The binder covers a largely helical surface of small ribosomal subunit protein eS17 from a Candidatus Bathyarchaeota archaeon, together with a neighbouring loop and the acidic tail of the chain. It is an antibody Fv, with a heavy and a light variable domain. All structures and binding effects described here come from computation, and none from measurement.

Target sequence: MGKIYDSRIKGIARMLLLKYGDRFKDDYYANKEALKKIAKFRSKKLLNRVAGYITSVKSSAGKNQQEEVVEVGEG

Starting design: VH: QVQLEQSGAEVKKPGSSVKVSCKASGPTFTSRYLSWVRQAPGQGLEWMGRINPNSGNTNYAQKFQGRVTFTADKSTATSYMELRSLKSEDTAVYYCARGFSSGLGMDLKVWGLGTTVTVSS VL: DIVMTQSPLSLPVIPGEPASISCRSSQSFNGKYADLNLDWYLQKPGQSPQLLIYLVLLQISGVPDRFSGSGSGTDFTLTISRVEAEDVGVYYCLQRGVGGSATFGGGTKLEIK

The predicted pose of the binder on its target:
Amino acid sequence: MGKIYDSRIKGIARMLLLKYGDRFKDDYYANKEALKKIAKFRSKKLLNRVAGYITSVKSSAGKNQQEEVVEVGEG
Amino acid sequence: QVQLEQSGAEVKKPGSSVKVSCKASGPTFTSRYLSWVRQAPGQGLEWMGRINPNSGNTNYAQKFQGRVTFTADKSTATSYMELRSLKSEDTAVYYCARGFSSGLGMDLKVWGLGTTVTVSS
Amino acid sequence: DIVMTQSPLSLPVIPGEPASISCRSSQSFNGKYADLNLDWYLQKPGQSPQLLIYLVLLQISGVPDRFSGSGSGTDFTLTISRVEAEDVGVYYCLQRGVGGSATFGGGTKLEIK
Repeated sequence: MGKIYDSRIKGIARMLLLKYGDRFKDDYYANKEALKKIAKFRSKKLLNRVAGYITSVKSSAGKNQQEEVVEVGEG
Repeated sequence: QVQLEQSGAEVKKPGSSVKVSCKASGPTFTSRYLSWVRQAPGQGLEWMGRINPNSGNTNYAQKFQGRVTFTADKSTATSYMELRSLKSEDTAVYYCARGFSSGLGMDLKVWGLGTTVTVSS
Repeated sequence: DIVMTQSPLSLPVIPGEPASISCRSSQSFNGKYADLNLDWYLQKPGQSPQLLIYLVLLQISGVPDRFSGSGSGTDFTLTISRVEAEDVGVYYCLQRGVGGSATFGGGTKLEIK
């Protein structure tokens, strides 16, 4: 149960990046606030990890300019 | 705040067609998938399909393939669902629904109030 | 198409008691993380459906904390920790598939005993 949450952080984060696109930026605290407006996360750990992953993707946007839908389905 | 305004109730004869409209009001209508969902009296929700209003691309549930056409007019922020060859089983409330946000929102967060379509002889 | 089966069909509950609603798919979802593409909706009497839970786990803003979602693979659960009278209505899961398709479950009517 706990490992399912941890292993799914990338999936949740990538789905939110796909759906809410430009709401996120290379700023961890700004991304946390954006996530709170989209949904309520059951734990602070989940919110923080999703925010961290989104921030890391935005930080590396110049290295990888393609976003793939296929990894999380149409979703 | 985005709101979805649907056209009024319709009474139709078997064999005819119906075209239901769904107009976004509030902030400028932008690219988002718009889904159509129906509910027959006393029955559950049934997903009919979706349209991307910017590209015109559609996905229809297999049950409706060949009988339904979705269209959209970006200039008026209005989408349409046309269901042809109506049968009594098509009597239902027809909802439009869409996600809220930029990007390819695929959740059904914003719903219209529904349009009642009655098919009777 | 995937068939989503909900149980129970009807769920009478005493206010203040917990409730649990199950949603199962007829087959595995294709795609990496595809089993995150399950949402929960509530349709209160006389109203349009409202989104409660997104991506299996995420509460939509404004949804009471007593609602939570869980599950993976083909089995998913909506839990209400303490049912209130305003929670009456029909609950639907929605599976969103690869290629933009979607399927609702058959619904679970929650009612007060």

Numbering runs sequentially along each chain and follows no antibody scheme. Binder residues are labelled heavy or light, and all others belong to the target. Each candidate is compared with the incumbent, the best design up to that point.

## Heavy 107 and light 100

The first candidate, heavy Asp107Thr/light Gly100Lys, scores below the starting design. In CDR-H3, heavy Asp107 forms a salt bridge with target Lys19, while light Gly100 in CDR-L3 only grazes Glu74. The candidate has no reliable pose. Removing an acid and adding a base may both be unwelcome against this lysine-rich surface, but their effects cannot be separated.

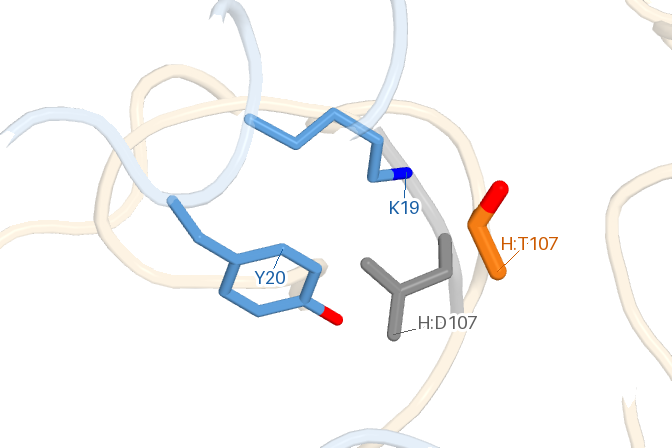
Heavy Asp107Thr, laid onto the earlier design's pose near target Lys19 and Tyr20, with the old side chain gray, the new one orange and target residues blue. Dashes in these pictures mark polar contacts in a single prediction; a bond that most other predictions lack is treated as absent in the text.

## Light 96

With light Arg96Glu, predicted binding is far stronger, and the candidate becomes the incumbent. The CDR-L3 arginine packs against target Gly75 and hydrogen-bonds to its backbone, but also holds a positive charge close to Lys19. The glutamate makes no consistent contact in this model, so relief of repulsion is the likely benefit.

The interface shifts as well. Heavy Ser102 gains hydrogen bonds with Lys19 and Asp22, and light Tyr54 gains one with the Ile38 backbone, while heavy Arg50 loses its packing and salt bridge with Glu74.

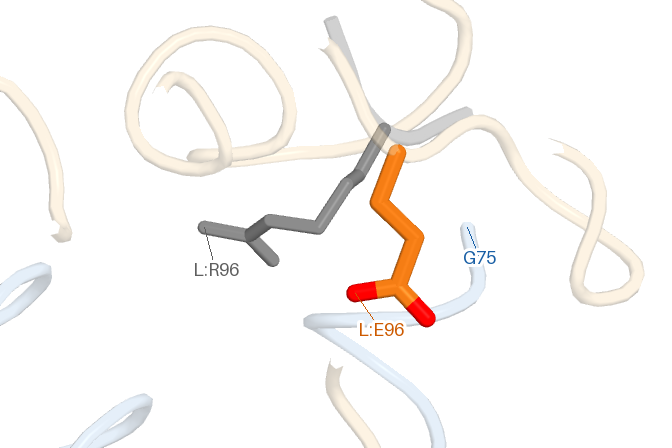
Light Arg96Glu, shown with target Gly75.

## Phenylalanine at light 55

Light Leu55Phe makes the modelled interaction much weaker. The leucine, in CDR-L2, lies against target Met15, Leu16 and Lys19, and with phenylalanine the complex cannot be placed with confidence. Both side chains are hydrophobic, which suggests that the broad, rigid ring is the wrong shape for this stretch of helix.

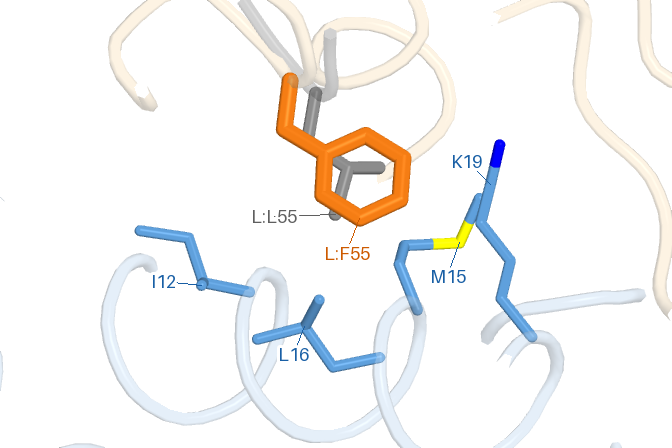
Light Leu55Phe among target Ile12, Met15, Leu16 and Lys19.

## Heavy 101 and light 31

Predicted affinity falls sharply with heavy Ser101Arg/light Gly31Leu. The small CDR-H3 serine nestles against target Lys19 and Tyr20, whereas the CDR-L1 glycine has only a glancing contact with Gly75. No dependable pose emerges. Arginine could crowd the site and restore positive charge beside Lys19, although replacing the glycine might also distort its loop.

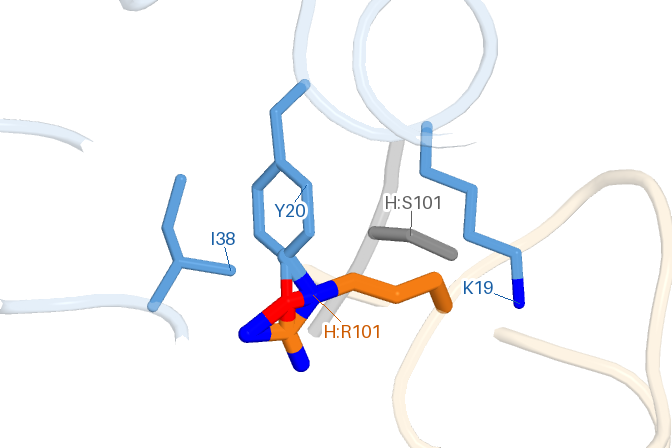
Heavy Ser101Arg near target Lys19, Tyr20 and Ile38.

## Tyrosine at light 55

Light Leu55Tyr scores far below the incumbent. Leucine's packing on target Met15, Leu16 and Lys19 again gives way to an uncertain pose. Adding a hydroxyl to the ring brings no rescue, which supports the inference that aromatic bulk fits poorly here.

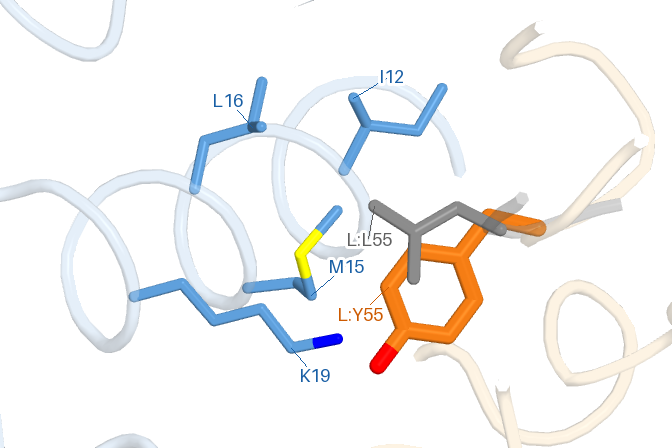
Light Leu55Tyr with target Ile12, Met15, Leu16 and Lys19.

## Heavy 100

Heavy Phe100Ser leaves predicted binding essentially unchanged, and the swap is not kept. This CDR-H3 phenylalanine only brushes target Tyr20 and Arg23, and the serine hydrogen-bonds to Arg23 through its backbone. Nearby, heavy Ser101 trades packing on Lys19 for a hydrogen bond to that residue's backbone, and heavy Ser102 loses its own. The ring appears dispensable, with gains and losses roughly balanced.

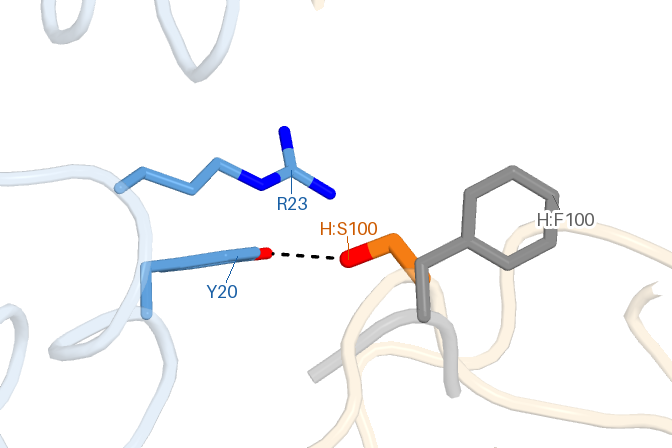
Heavy Phe100Ser beside target Tyr20 and Arg23.

## Light 36

The modelled interaction gets far weaker with light Leu36Asn. From CDR-L1, the leucine covers target Arg8, Gly11, Ile12 and Met15, while the asparagine candidate has no trustworthy pose. Gly11, lacking a side chain, leaves room for a hydrophobic group to sit close to the helix. An amide of similar size would probably shed water there without finding hydrogen-bond partners in return.

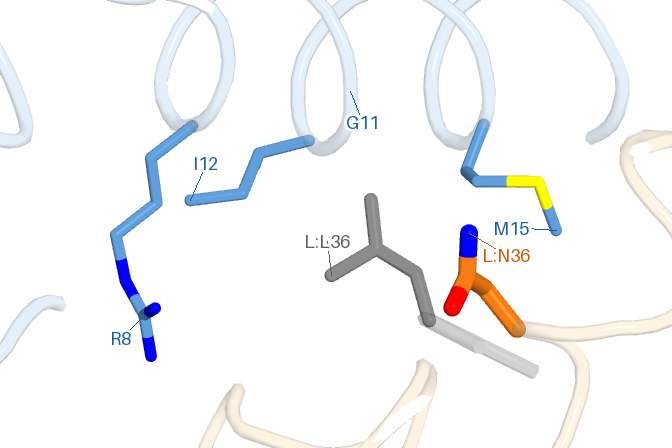
Light Leu36Asn against target Arg8, Gly11, Ile12 and Met15.

## Heavy 104 and light 59

Predicted affinity rises with heavy Leu104Phe/light Gln59Leu, and both swaps pass into the new incumbent. In CDR-H3, the old leucine makes only marginal contact with target Leu18, Lys19 and Glu74. The phenylalanine packs on Leu18, and the two backbones form a hydrogen bond.

In CDR-L2, light Leu59 gives up the glutamine's side-chain hydrogen bond to Lys40 but keeps the packing and the backbone pairing. Better coverage of the hydrophobic Leu18 is a plausible source of the gain, though neither swap is tested alone.

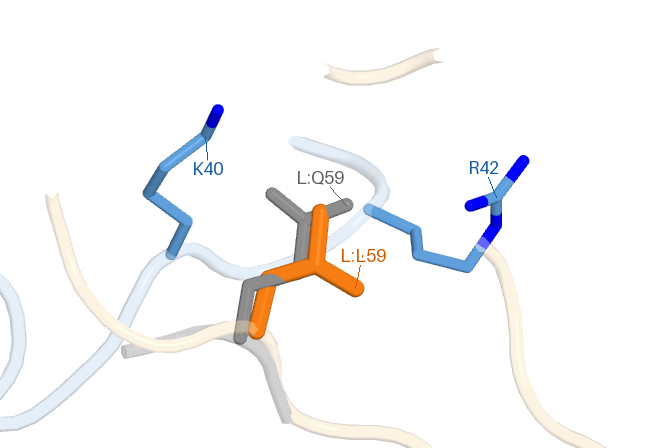
Light Gln59Leu next to target Lys40 and Arg42.

## Heavy 106 and light 37

Heavy Met106Tyr/light Asn37Lys scores below the incumbent. Heavy position 106, in CDR-H3, just skims target Lys19 with either side chain. In CDR-L1, the asparagine lightly touches Met15 and Lys19, and the lysine packs on Met15. An unfavourable approach of light Lys32 to Lys10 also disappears. These contacts do not account for the decline, although a new positive charge in the neighbourhood of Lys19 may contribute.

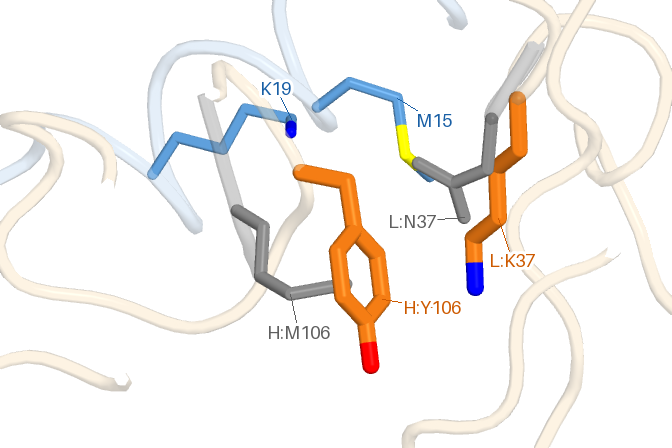
Light Asn37Lys and heavy Met106Tyr with target Met15 and Lys19.

## Heavy 59 and light 33

For heavy Asn59Phe/light Tyr33Ile, predicted binding is much weaker. Heavy position 59, in CDR-H2, has no lasting target contact before or after. The CDR-L1 tyrosine spreads over target Lys10, Gly11 and Arg14, whereas isoleucine sits on Arg14 and Met15. Light Asn37 gains packing on Met15 as light Leu36 loses it, and light Phe67 loses a backbone hydrogen bond to Arg42. Losing the flat ring over Gly11 seems the likelier cause, but the paired swap leaves this open.

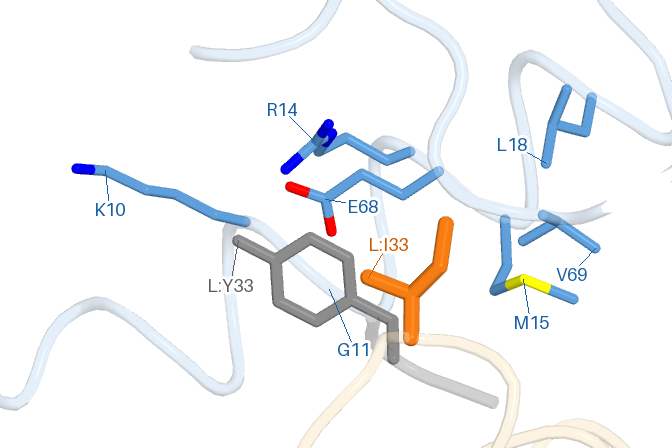
Light Tyr33Ile with target Lys10, Gly11, Arg14, Met15 and Leu18, and tail residues Glu68 and Val69.

## Light 55 and light 59

Light Leu55Ile/Leu59Asn lowers predicted affinity. Both CDR-L2 positions keep their partners: isoleucine packs on target Met15, Leu16 and Lys19, and asparagine retains the packing and backbone pairing with Lys40. Farther away, heavy Phe104 gains contact with Glu71, but light Phe67 and light Gly71 lose backbone hydrogen bonds to Arg42 and Arg8, respectively. Either swap may subtly change how the light chain is seated.

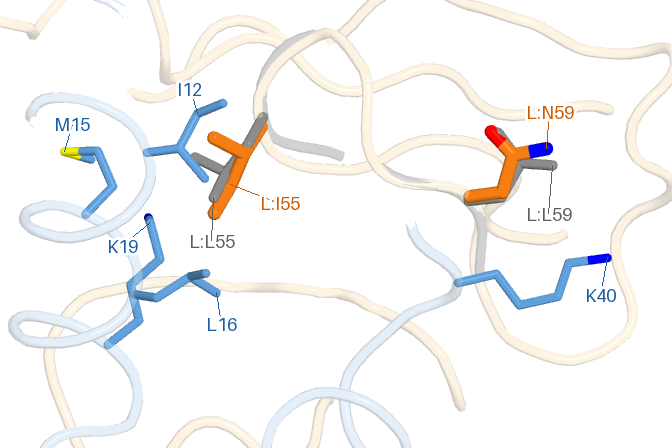
Light Leu55Ile/Leu59Asn with target Ile12, Met15, Leu16, Lys19 and Lys40.

## Heavy 53

Heavy Pro53Thr scores level with the incumbent, which stays in place. Neither residue at this CDR-H2 position holds a contact with the target. Hydrogen bonds do appear elsewhere, from heavy Tyr33 and heavy Asn52 to Glu74 and from heavy Lys109 to Tyr20. Such exposed bonds may be worth little, since they compete with water.

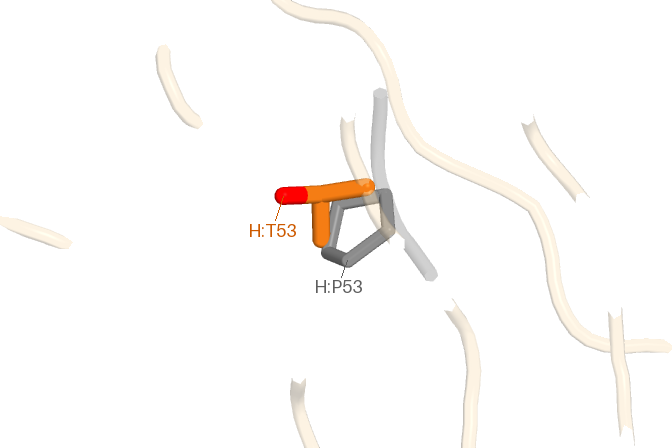
Heavy Pro53Thr, with no target residue near enough to be drawn.

## Light 57

With light Leu57Asp, the modelled interaction is about as strong as before, and the swap is set aside. The CDR-L2 leucine rests on target Arg8 and Ile12, while the aspartate instead packs on Arg42 and forms a salt bridge with it. Heavy Phe104 gains packing on Lys19, light Lys32 is no longer close to Lys10, and light Gly71 loses its bond to Arg8. Charge pairing here seems roughly to repay the lost hydrophobic contact.

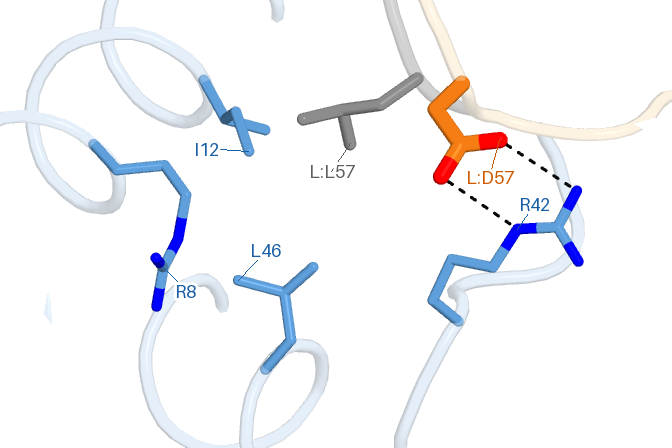
Light Leu57Asp amid target Arg8, Ile12, Arg42 and Leu46.

## Light 56

Predicted affinity drops steeply with light Val56Glu. The valine, also in CDR-L2, makes only slight contact with target Arg8, yet the glutamate candidate yields no credible pose. So small a contact does not explain the loss. The valine may support the loop that presents light Leu55 and light Leu58, and a nearby arginine is evidently not enough to make an acid suitable.

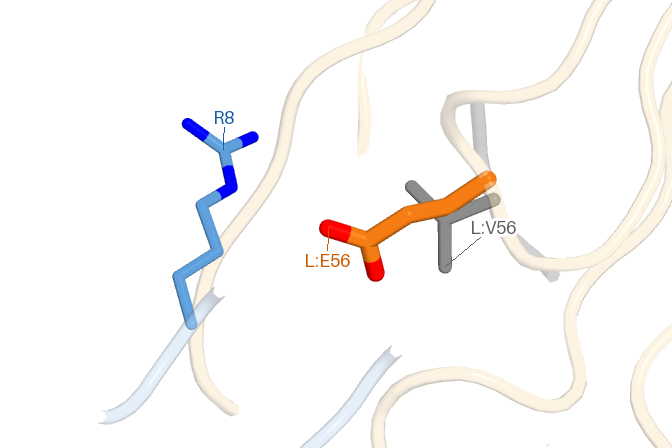
Light Val56Glu near target Arg8.

## Heavy 55 and heavy 104

Heavy Ser55His/Phe104Trp produces no clear change in predicted binding and is not carried forward. Heavy position 55, in CDR-H2, has no regular target contact in either form. The CDR-H3 tryptophan extends the packing from Leu18 to Met15 and Lys19 but lacks the phenylalanine's backbone hydrogen bond with Leu18. The site appears to accept a larger ring without rewarding it.

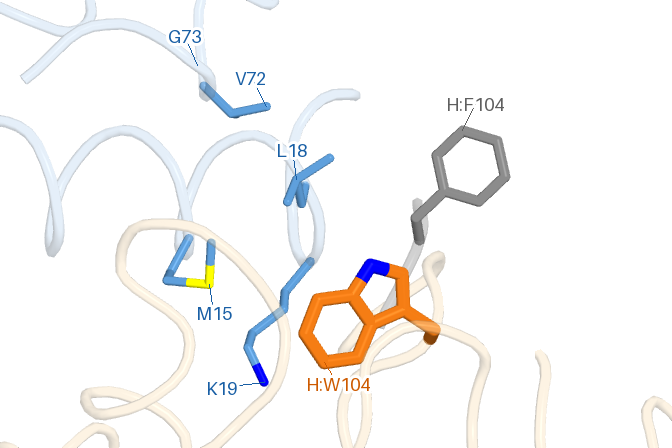
Heavy Phe104Trp with target Met15, Leu18, Lys19, Val72 and Gly73.

## Light 54

Light Tyr54Ile strengthens predicted binding and becomes the incumbent. The tyrosine, a framework residue just before CDR-L2, hydrogen-bonds to the backbone of target Ile38 and packs on Ala39. Isoleucine only grazes Tyr20 and Ile38, so direct contacts do not explain the improvement. One possibility is that a smaller side chain lets the surrounding loops settle more comfortably.

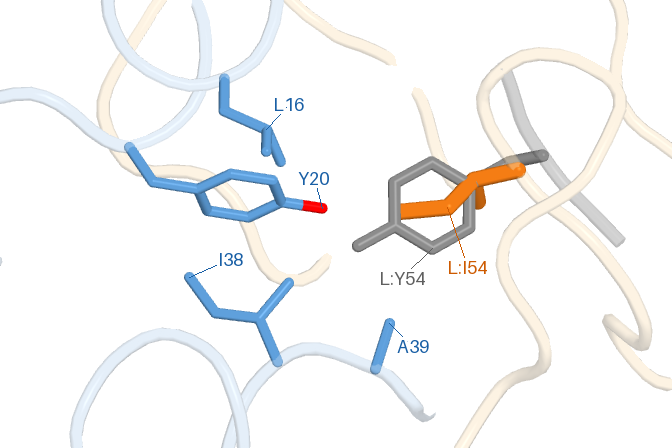
Light Tyr54Ile among target Leu16, Tyr20, Ile38 and Ala39.

## Heavy 32 and light 59

Heavy Arg32Ala/light Leu59Met scores below the incumbent. The CDR-H1 arginine has a faint contact with target Glu74 that alanine lacks. Methionine keeps the packing and backbone pairing with Lys40 and also reaches Arg42, while heavy Phe104 loses its backbone bond to Leu18. That lost bond or reduced attraction to the acidic tail could matter, but neither swap can be singled out.

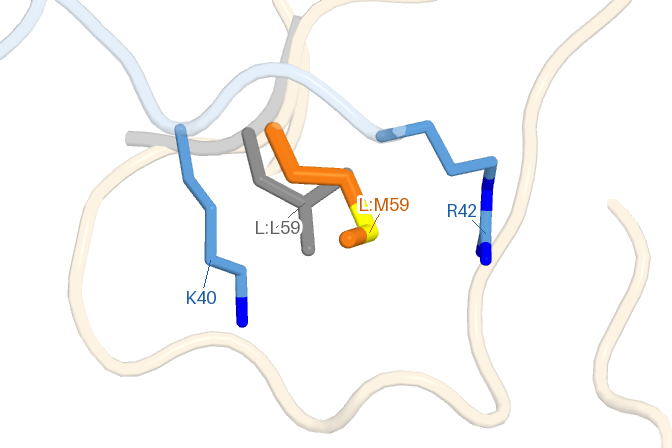
Light Leu59Met beside target Lys40 and Arg42.

## What the target asks of a binder

The best design carries heavy Leu104Phe and light Tyr54Ile/Gln59Leu/Arg96Glu. Its predicted binding is far stronger than that of the starting design, and its interface is modelled with confidence.

Final design: VH: QVQLEQSGAEVKKPGSSVKVSCKASGPTFTSRYLSWVRQAPGQGLEWMGRINPNSGNTNYAQKFQGRVTFTADKSTATSYMELRSLKSEDTAVYYCARGFSSGFGMDLKVWGLGTTVTVSS VL: DIVMTQSPLSLPVIPGEPASISCRSSQSFNGKYADLNLDWYLQKPGQSPQLLIILVLLLISGVPDRFSGSGSGTDFTLTISRVEAEDVGVYYCLQEGVGGSATFGGGTKLEIK

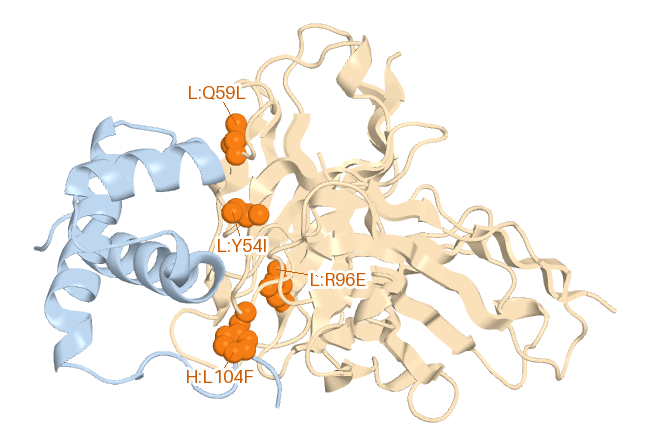
The final complex, with the target pale blue, the binder pale orange and side chains that differ from the start as orange spheres.

The predictions favor close hydrophobic coverage of the helix from target Gly11 to Lys19. Leucine suits light 36 and light 55, and light Leu58 extends the patch to Ala39 and Phe41. An aromatic ring appears useful at light 33 and heavy 104, though that evidence comes from paired swaps. At light 54, isoleucine is preferred to tyrosine.

Around target Lys19, the predictions favor acidic or small neutral residues. In the final model, light Glu96 forms a salt bridge with it, light Asn37 hydrogen-bonds to it, and heavy Ser101, Ser102 and Gly103 lie alongside, while heavy Asp107 engages Tyr20. Target Lys40 is held by backbone pairing with light 59, which persists with every side chain tried, and by a salt bridge with light Asp65. Heavy Tyr33, Asn52 and Asn57 bond to Glu74, although added bonds there bring no clear predicted gain.

The changes to avoid, on these predictions, are positive charge near target Lys19, an aromatic ring at light 55, a polar amide at light 36 and an acid at light 56.